# Designing a minibinder against YhcF

A phenylalanine on one of the target's helices sits in the middle of this binding site, its ring met by side chains from both helices of a 64-residue minibinder. The target is YhcF, a GntR-family DNA-binding transcriptional regulator from Oceanotoga, and the sequence may cover only one domain.

Target sequence: MIKIKINYSSNTPLFIQIAQAIEDDIISGIYKEDEMIISTTQLSKLLNINPTTAVKAVGLLNEENILYKKRGVGMFVSKGALEIIMEKRKNEFFNKKVKEFLDEAFKIGLNTNQIIEILRKESENRK

Starting binder: SSALERLLQSVQDLRRDIRIFLAYGNFSPEQRKSLRFLGRALRAFAKELRRQIRAERAAEAAAQ

Predicted complex (target, then binder):
Amino acid sequence: MIKIKINYSSNTPLFIQIAQAIEDDIISGIYKEDEMIISTTQLSKLLNINPTTAVKAVGLLNEENILYKKRGVGMFVSKGALEIIMEKRKNEFFNKKVKEFLDEAFKIGLNTNQIIEILRKESENRK
Amino acid sequence: SSALERLLQSVQDLRRDIRIFLAYGNFSPEQRKSLRFLGRALRAFAKELRRQIRAERAAEAAAQ
């Protein structure tokens, strides 16, 4: 069962949120390798969304080789999907999300030394 | 302010990924130690940002 938490107030496109939720279900083991996932028709009904949005989400994962298609049957979790998802998320973390964090911190007037000191001080609150 | 709120959102995005990495990622023990360290730091930073946002909103309400 897909556990999808959609944030309609988010700047993240809806189809990206759905794709990430499917990825989360693969990561957590709700969907296993070679297992058929929820159809785009069922997904559209479940989330009360435009069918085109569901198709885009599944299509993105297919393009990334996270899912594979069996014509006339449905979409299935690719062998090695977890590794593909985790590598993509690692790359986004180090090459995009960390930079975005620094950019926002700089916009409020923090400099590099202040950011390092804040993180060092707060992390030293050990158990 | 919207600047503080955007910073908080970026911190929360990093925290979400770190939780996934720790729960499901294949990292060395040294890498996992670093991820836990960073996760704790970002959690505390987010807490402080929320305090500052609340203080700003209270000050703005009092000035109206």
């Amino acid at each position: 069962m897909i556990k999808i938490k959609i944030n309609y107030s988010s700047n993240t496109p809806l189809f990206i949120q759905i794709a990430q939720a499917i990825e989360d279900d693969i990561i957590s083991g709700i969907y296993k390798e070679d297992e058929m996932i929820i159809s785009t028709t069922q997904l559209s009904k479940l989330l009360n969304i435009n069918p085109t949005t569901a198709v885009k989400a599944v299509g993105l994962l297919n393009e990334e080789n996270i899912l594979y298609k069996k014509r006339g049957v449905g979409m299935f979790v690719s062998k090695g999907a977890l590794e593909i998802i985790m590598e993509k998320r690692k790359n986004e973390f180090f090459n995009k999300k960390v930079k975005e964090f620094l950019d926002e911190a700089f916009k409020i007037g923090l400099n590099t030394n202040q950011i390092i000191e804040i993180l060092r001080k707060e992390s030293e609150n050990r158990k | 302010s919207s600047a503080l709120e955007r910073l908080l959102q970026s911190v929360q995005d990093l925290r979400r990924d770190i939780r996934i990495f720790l729960a499901y990622g294949n990292f060395s023990p040294e890498q996992r130690k670093s991820l836990r360290f960073l996760g704790r730091a970002l959690r505390a930073f987010a807490k402080e940002l929320r305090r500052q946002i609340r203080a700003e909103r209270a000050a703005e309400a009092a000035a109206q």

That central ring is the target's Phe101. Nothing here is measured in a laboratory: the structures are computed, and each effect is judged by how a prediction model rates the interface. Every round alters the template, meaning the best design so far, and is compared with it.

## The edges of the site

What does Tyr24Arg, in the binder's first helix, do? It is predicted to weaken binding greatly. The tyrosine lies against the target's Ile27 and Ser28, whereas the arginine variant cannot be placed with confidence. A flexible, charged chain is probably a poor substitute for a ring beside isoleucine.

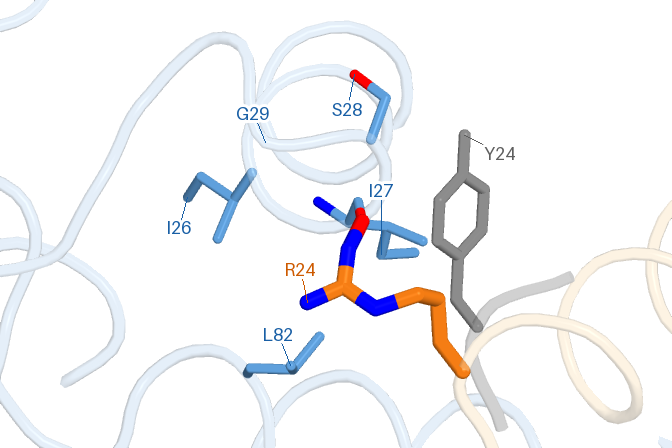
Tyr24Arg near the target's Ile27 and Ser28, with the old side chain gray, the new one orange and target residues blue. Each close-up shows one of several predicted models, with close polar atoms joined by dashes; some don't hold up in repeat predictions, and the text doesn't count them.

How does Ala44Gly fare in the second helix? It comes out far ahead in the prediction and becomes the template. The alanine presses on the target's Glu122, which the glycine only grazes. Glycine usually costs helix stability, but removing the methyl group may relieve crowding here.

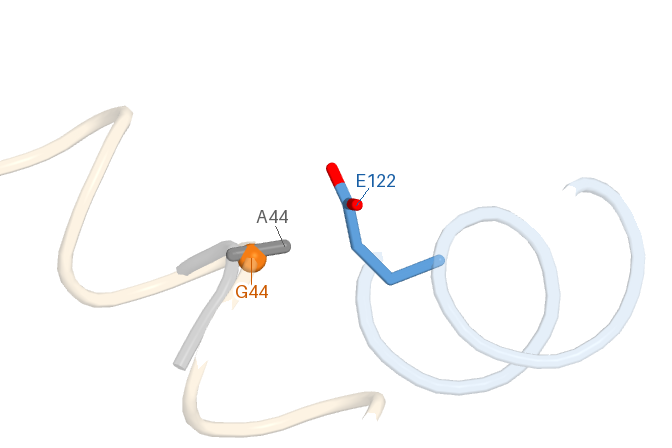
Ala44Gly beside the target's Glu122.

What happens when Ala3Arg and Phe45Ser arrive together? The result is a much poorer predicted binder, with no reliable placement. In the template, the binder's Ala3 just brushes the target's Ile108, while its Phe45 rests on the target's Phe101 and Ile118. Losing that large nonpolar ring is the likelier cause, though the pairing leaves this unproven.

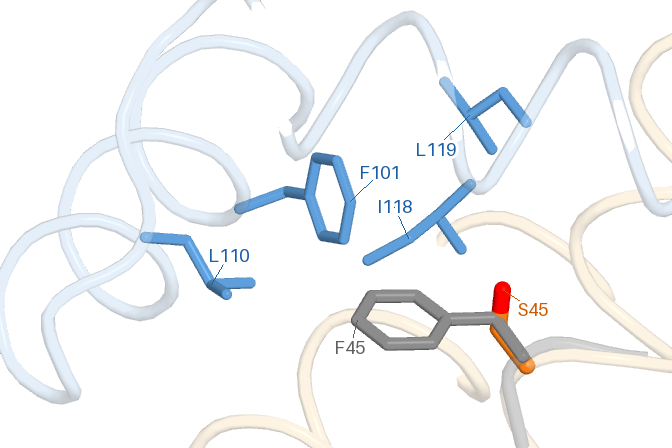
Phe45Ser among the target's Phe101, Leu110, Ile118 and Leu119.

## Along the first helix

Does Ile20Thr make a difference? Predicted binding stays about level, so the template keeps isoleucine. Both side chains lie against the target's Ile27 and Met86. Threonine is also branched close to the backbone and seems to preserve enough of the shape.

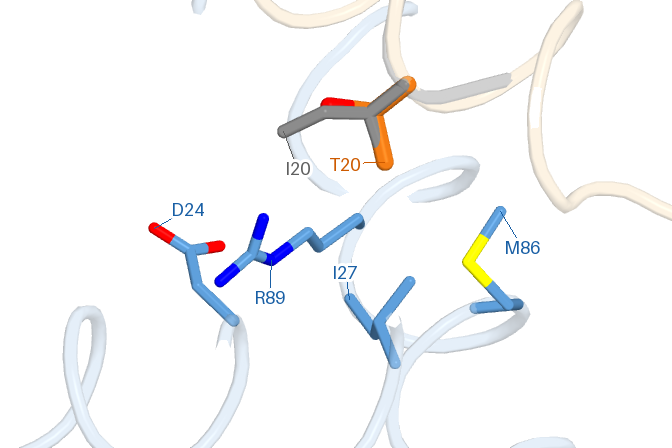
Ile20Thr near the target's Ile27 and Met86.

What follows from combining Ser10Lys with Arg16Tyr? The pair is predicted to strengthen binding, and both changes enter the template. The binder's Ser10 touches only the target's Phe101; lysine also reaches the target's Glu100 and Glu104, forming a salt bridge with Glu100.

The binder's Arg16, paired with the target's Asp24 in the starting design, has no steady partner going into this round. Tyrosine rests on that aspartate and hydrogen bonds to it. Meanwhile, the binder's Asp17 stops packing against the target's Lys97. This round alone cannot divide the credit.

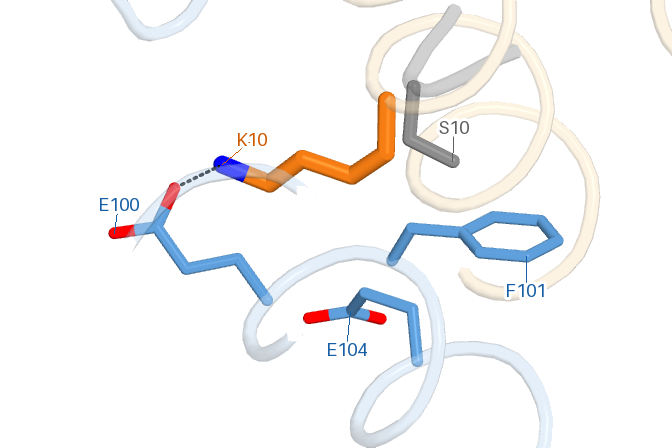
Ser10Lys beside the target's Glu100, Phe101 and Glu104.

How do Ala3Val and Val11Glu do together? They are expected to hurt badly. The binder's Ala3 makes only glancing contact with the target's Ile108, and its Val11 sits against the target's Phe101; after the changes, the model finds no convincing arrangement. A carboxylate forced against an aromatic face is a plausible culprit, but neither change is tested alone.

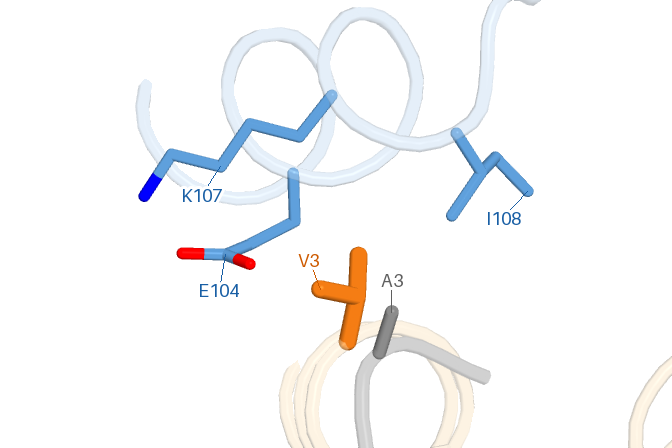
Ala3Val near the target's Glu104, Lys107 and Ile108.

What is the effect of Phe21Met? The variant is predicted to bind far more weakly. Phenylalanine nestles among the target's Met86, Arg89, Lys90 and Phe93, and methionine keeps only Phe93. The binder's Asp17 regains its packing on the target's Lys97, to little avail. Being hydrophobic seems insufficient here without the breadth of a ring.

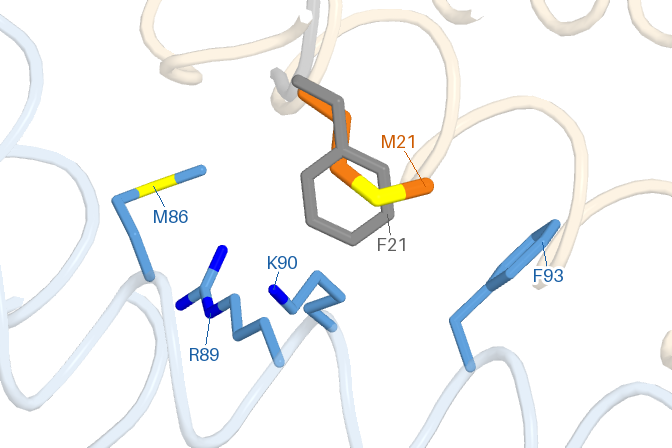
Phe21Met among the target's Met86, Arg89, Lys90 and Phe93.

## Polar contacts on both helices

What does Phe37Tyr do in the second helix? The prediction hardly moves, and phenylalanine stays. Either ring leans on the target's Ser123, and the added hydroxyl finds no hydrogen bond partner on the target.

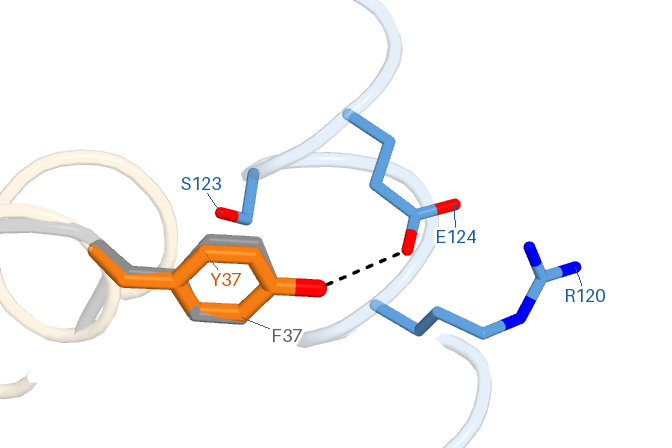
Phe37Tyr near the target's Arg120, Ser123 and Glu124.

And Tyr16Ala, back in the first helix? It is about as good a predicted binder as the template, which retains tyrosine. Alanine gives up both the hydrogen bond and the packing with the target's Asp24. Since these appear dispensable, the earlier gain from the paired changes probably owes more to the binder's Lys10.

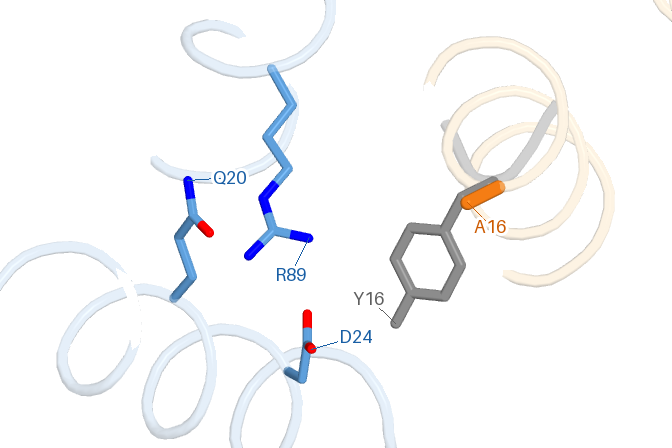
Tyr16Ala near the target's Gln20, Asp24 and Arg89.

How does the neighboring change Asp17Val turn out? It falls far behind in the prediction. The aspartate lies against the target's Phe93 and forms a salt bridge with the target's Lys97, while the valine variant has no dependable binding position. Valine cannot pair with lysine, and its branched shape is less suited to a helix; either could contribute.

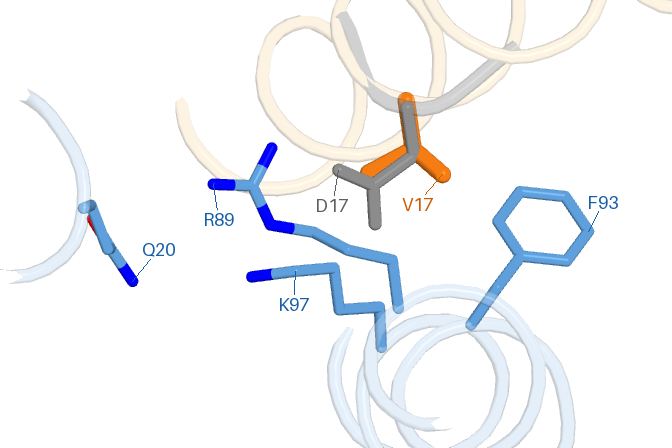
Asp17Val near the target's Arg89, Phe93 and Lys97.

Does Ala41Ser shift the result? Predicted binding is essentially unchanged, so the change is not carried forward. Alanine touches the target's Leu119 and Ser123. Serine keeps the Leu119 contact and hydrogen bonds to that residue's backbone, but no longer packs on Ser123. The new bond may merely repay the cost of taking a hydroxyl out of water.

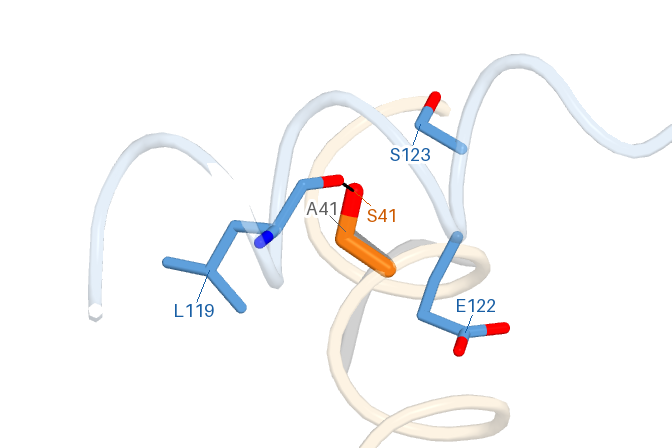
Ala41Ser beside the target's Leu119, Glu122 and Ser123.

What comes of Lys10Asn together with Asp17Gln? They are predicted to weaken binding sharply, leaving the binder's placement uncertain. Neutral amides replace the binder's partners for two salt bridges, Lys10 with the target's Glu100 and Asp17 with the target's Lys97. Earlier templates manage with serine at position 10, and Asp17Val is damaging alone, so suspicion leans toward position 17 without clearing position 10.

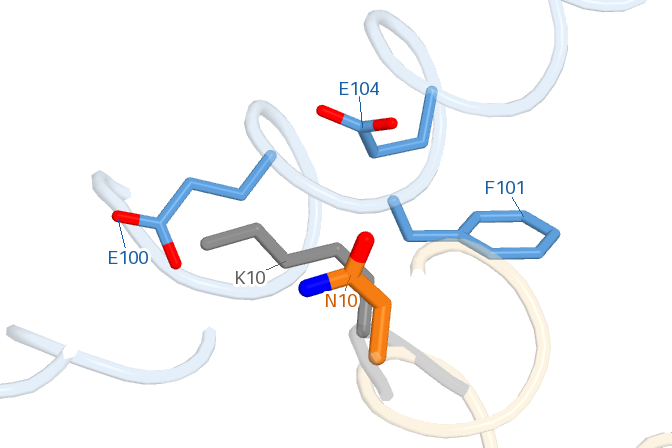
Lys10Asn beside the target's Glu100, Phe101 and Glu104.

Where does Ala41Gly land? It is predicted to bind more tightly and becomes the template. In place of alanine's packing on the target's Leu119 and Ser123, glycine only skims those residues and Glu122.

The gains appear nearby. The binder's Phe37 now rests on the target's Arg120 and hydrogen bonds through its own backbone to the target's Ser123, and the binder's Arg40 also hydrogen bonds to that serine. Removing the side chain probably lets the helix settle closer, which neither alanine nor serine would allow.

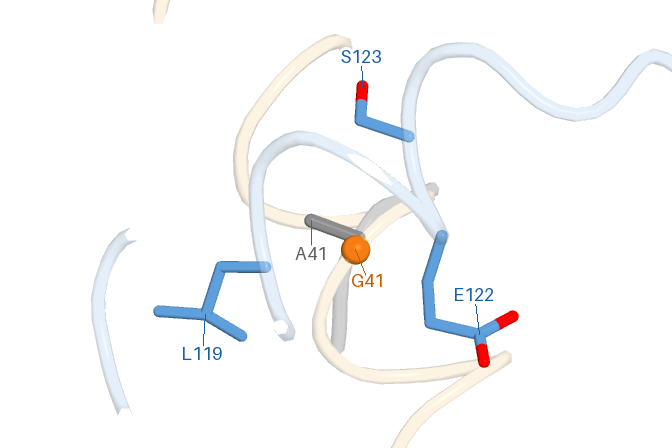
Ala41Gly facing the target's Leu119, Glu122 and Ser123.

## The nonpolar face and its borders

What about Leu7His in the first helix? The change is expected to hurt a great deal. Histidine touches the same target residues as leucine: Phe101, Glu104, Ala105 and Ile108. Elsewhere, the binder's Phe45 gains the target's Leu110, and the binder's Arg40 loses a hydrogen bond to the target's Ser123. These shifts do not readily explain so large a drop, but burying a polar ring in a mostly nonpolar patch might.

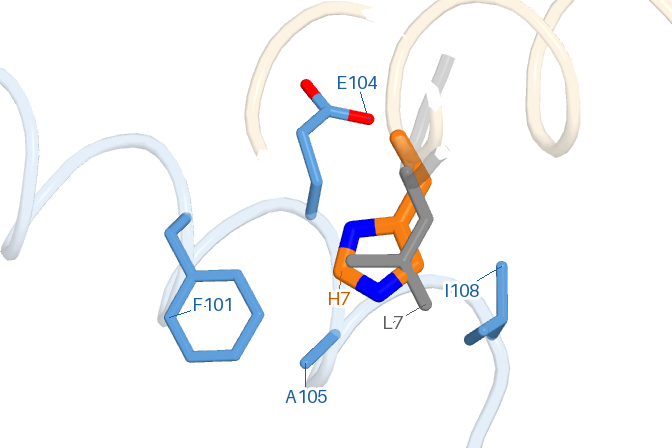
Leu7His among the target's Phe101, Glu104, Ala105 and Ile108.

How does Phe37Trp compare? It comes out roughly even in the prediction, and the template is unchanged. Tryptophan keeps phenylalanine's contacts with the target's Arg120 and Ser123, reaches the target's Leu119, and adds hydrogen bonds to the target's Ser123 and Glu124. The binder's Phe45, however, trades the target's Leu119 for Leu110. A richer set of contacts need not mean a better predicted binder.

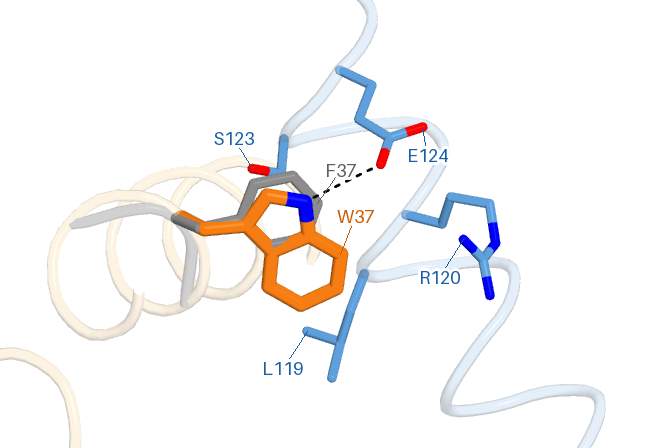
Phe37Trp near the target's Leu119, Arg120, Ser123 and Glu124.

What does the same substitution do as Phe21Trp? Here it makes a poorer predicted binder. Tryptophan keeps the target's Lys90 and Phe93 but loses Met86 and Arg89. The binder's Ile20, Phe27 and Phe37 also part from the target's Met86, Lys90 and Arg120, respectively, although the binder's Gly41 gains a backbone hydrogen bond to the target's Ser123. The larger ring seems to nudge the whole binder out of position.

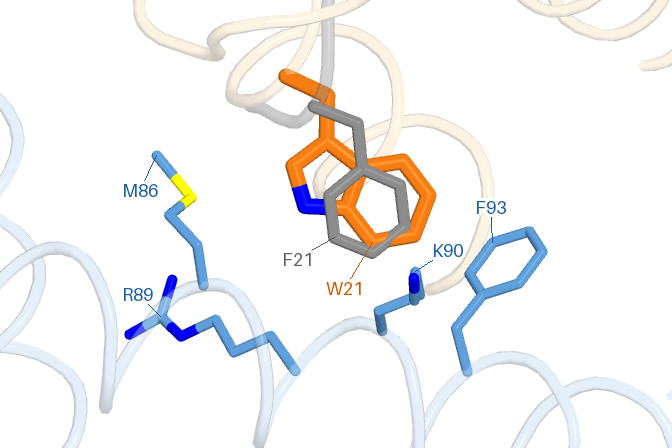
Phe21Trp among the target's Met86, Arg89, Lys90 and Phe93.

And Phe21Arg? This variant is predicted to bind much more weakly. The phenylalanine's contacts with the target's Met86, Arg89, Lys90 and Phe93 give way to a complex that cannot be modelled confidently. Arginine removes the ring and would bring positive charge near the target's Arg89 and Lys90, so both shape and charge probably count against it.

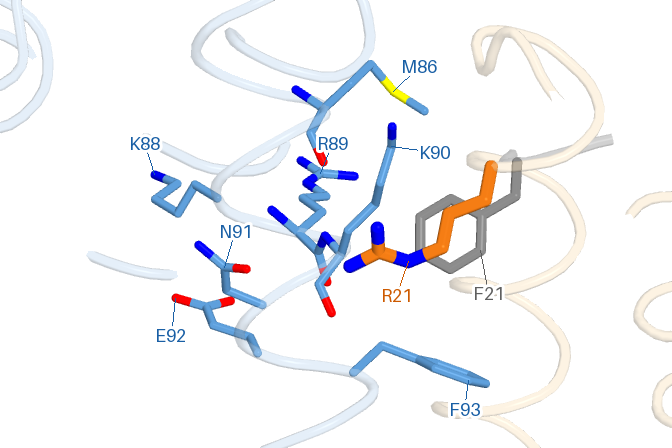
Phe21Arg, with the variant laid onto the earlier design's pose, near the target's Met86, Arg89, Lys90 and Phe93.

What does Lys47Leu bring to the second helix? It has no clear effect on predicted binding and is not adopted. The lysine has no lasting contact with the target, and leucine merely grazes the target's Arg126. This position seems too peripheral for added hydrophobic surface to count.

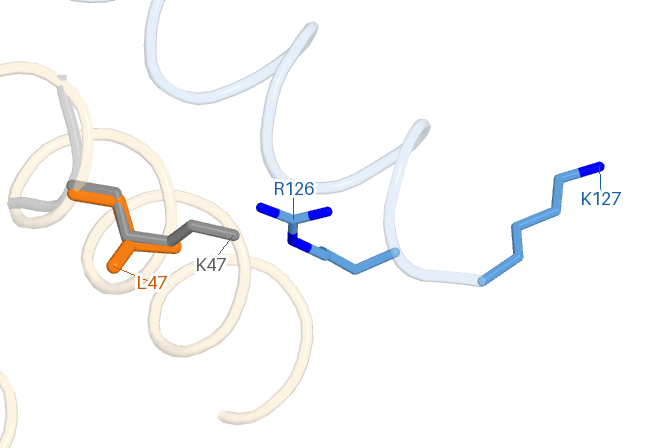
Lys47Leu near the target's Arg126 and Lys127.

How does Leu14Tyr fare in the first helix? It is expected to hurt severely. Leucine fits among the target's Phe93, Lys97, Val98 and Phe101, but with tyrosine the model settles on no trustworthy arrangement. The longer, rigid ring and its hydroxyl are probably too much for this largely nonpolar pocket.

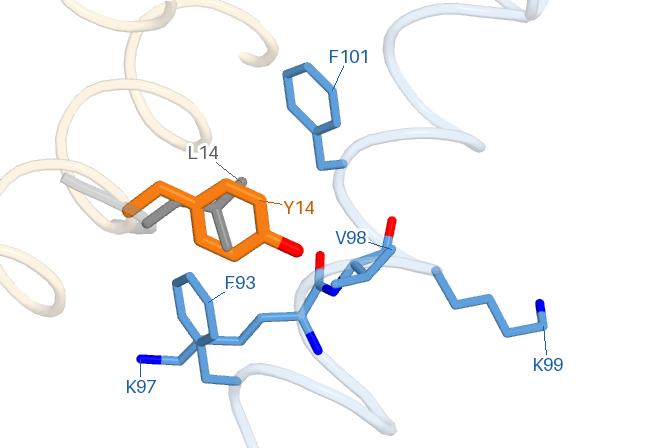
Leu14Tyr among the target's Phe93, Lys97, Val98 and Phe101.

## The assembled interface

The best design carries Ser10Lys, Arg16Tyr, Ala41Gly and Ala44Gly. It is a far better predicted binder than the starting design, and its interface is modelled with confidence.

Final binder: SSALERLLQKVQDLRYDIRIFLAYGNFSPEQRKSLRFLGRGLRGFAKELRRQIRAERAAEAAAQ

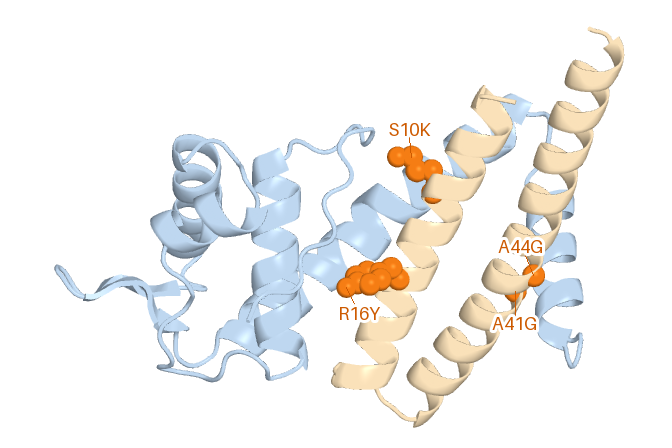
The whole final complex, with the target pale blue, the binder pale orange and the side chains that differ from the start shown as orange spheres.

## What this target wants

The predictions favor a closely fitted nonpolar face over the target's Phe93 and Phe101. On the binder, that means leucine at positions 7 and 14 and phenylalanine at 21, with Tyr24 covering the target's Ile27. The binder's Val11 and Phe45 also look worth keeping, though each is altered only in a pair.

Beside this face, the predictions favor complementary charges: the binder's Asp17 for the target's Lys97 and, on less direct evidence, the binder's Lys10 for the target's Glu100. Opposite the target's Leu119, Glu122 and Ser123, they favor glycine at binder positions 41 and 44, apparently to allow a close approach. Binder positions 16, 20, 37 and 47 tolerate the substitutions tried, with no clear gain.

The changes to avoid, by these predictions, are polar or charged groups in the central nonpolar face, larger rings at binder positions 14 and 21, flexible chains replacing the rings at 21 and 24, and loss of the acid at 17.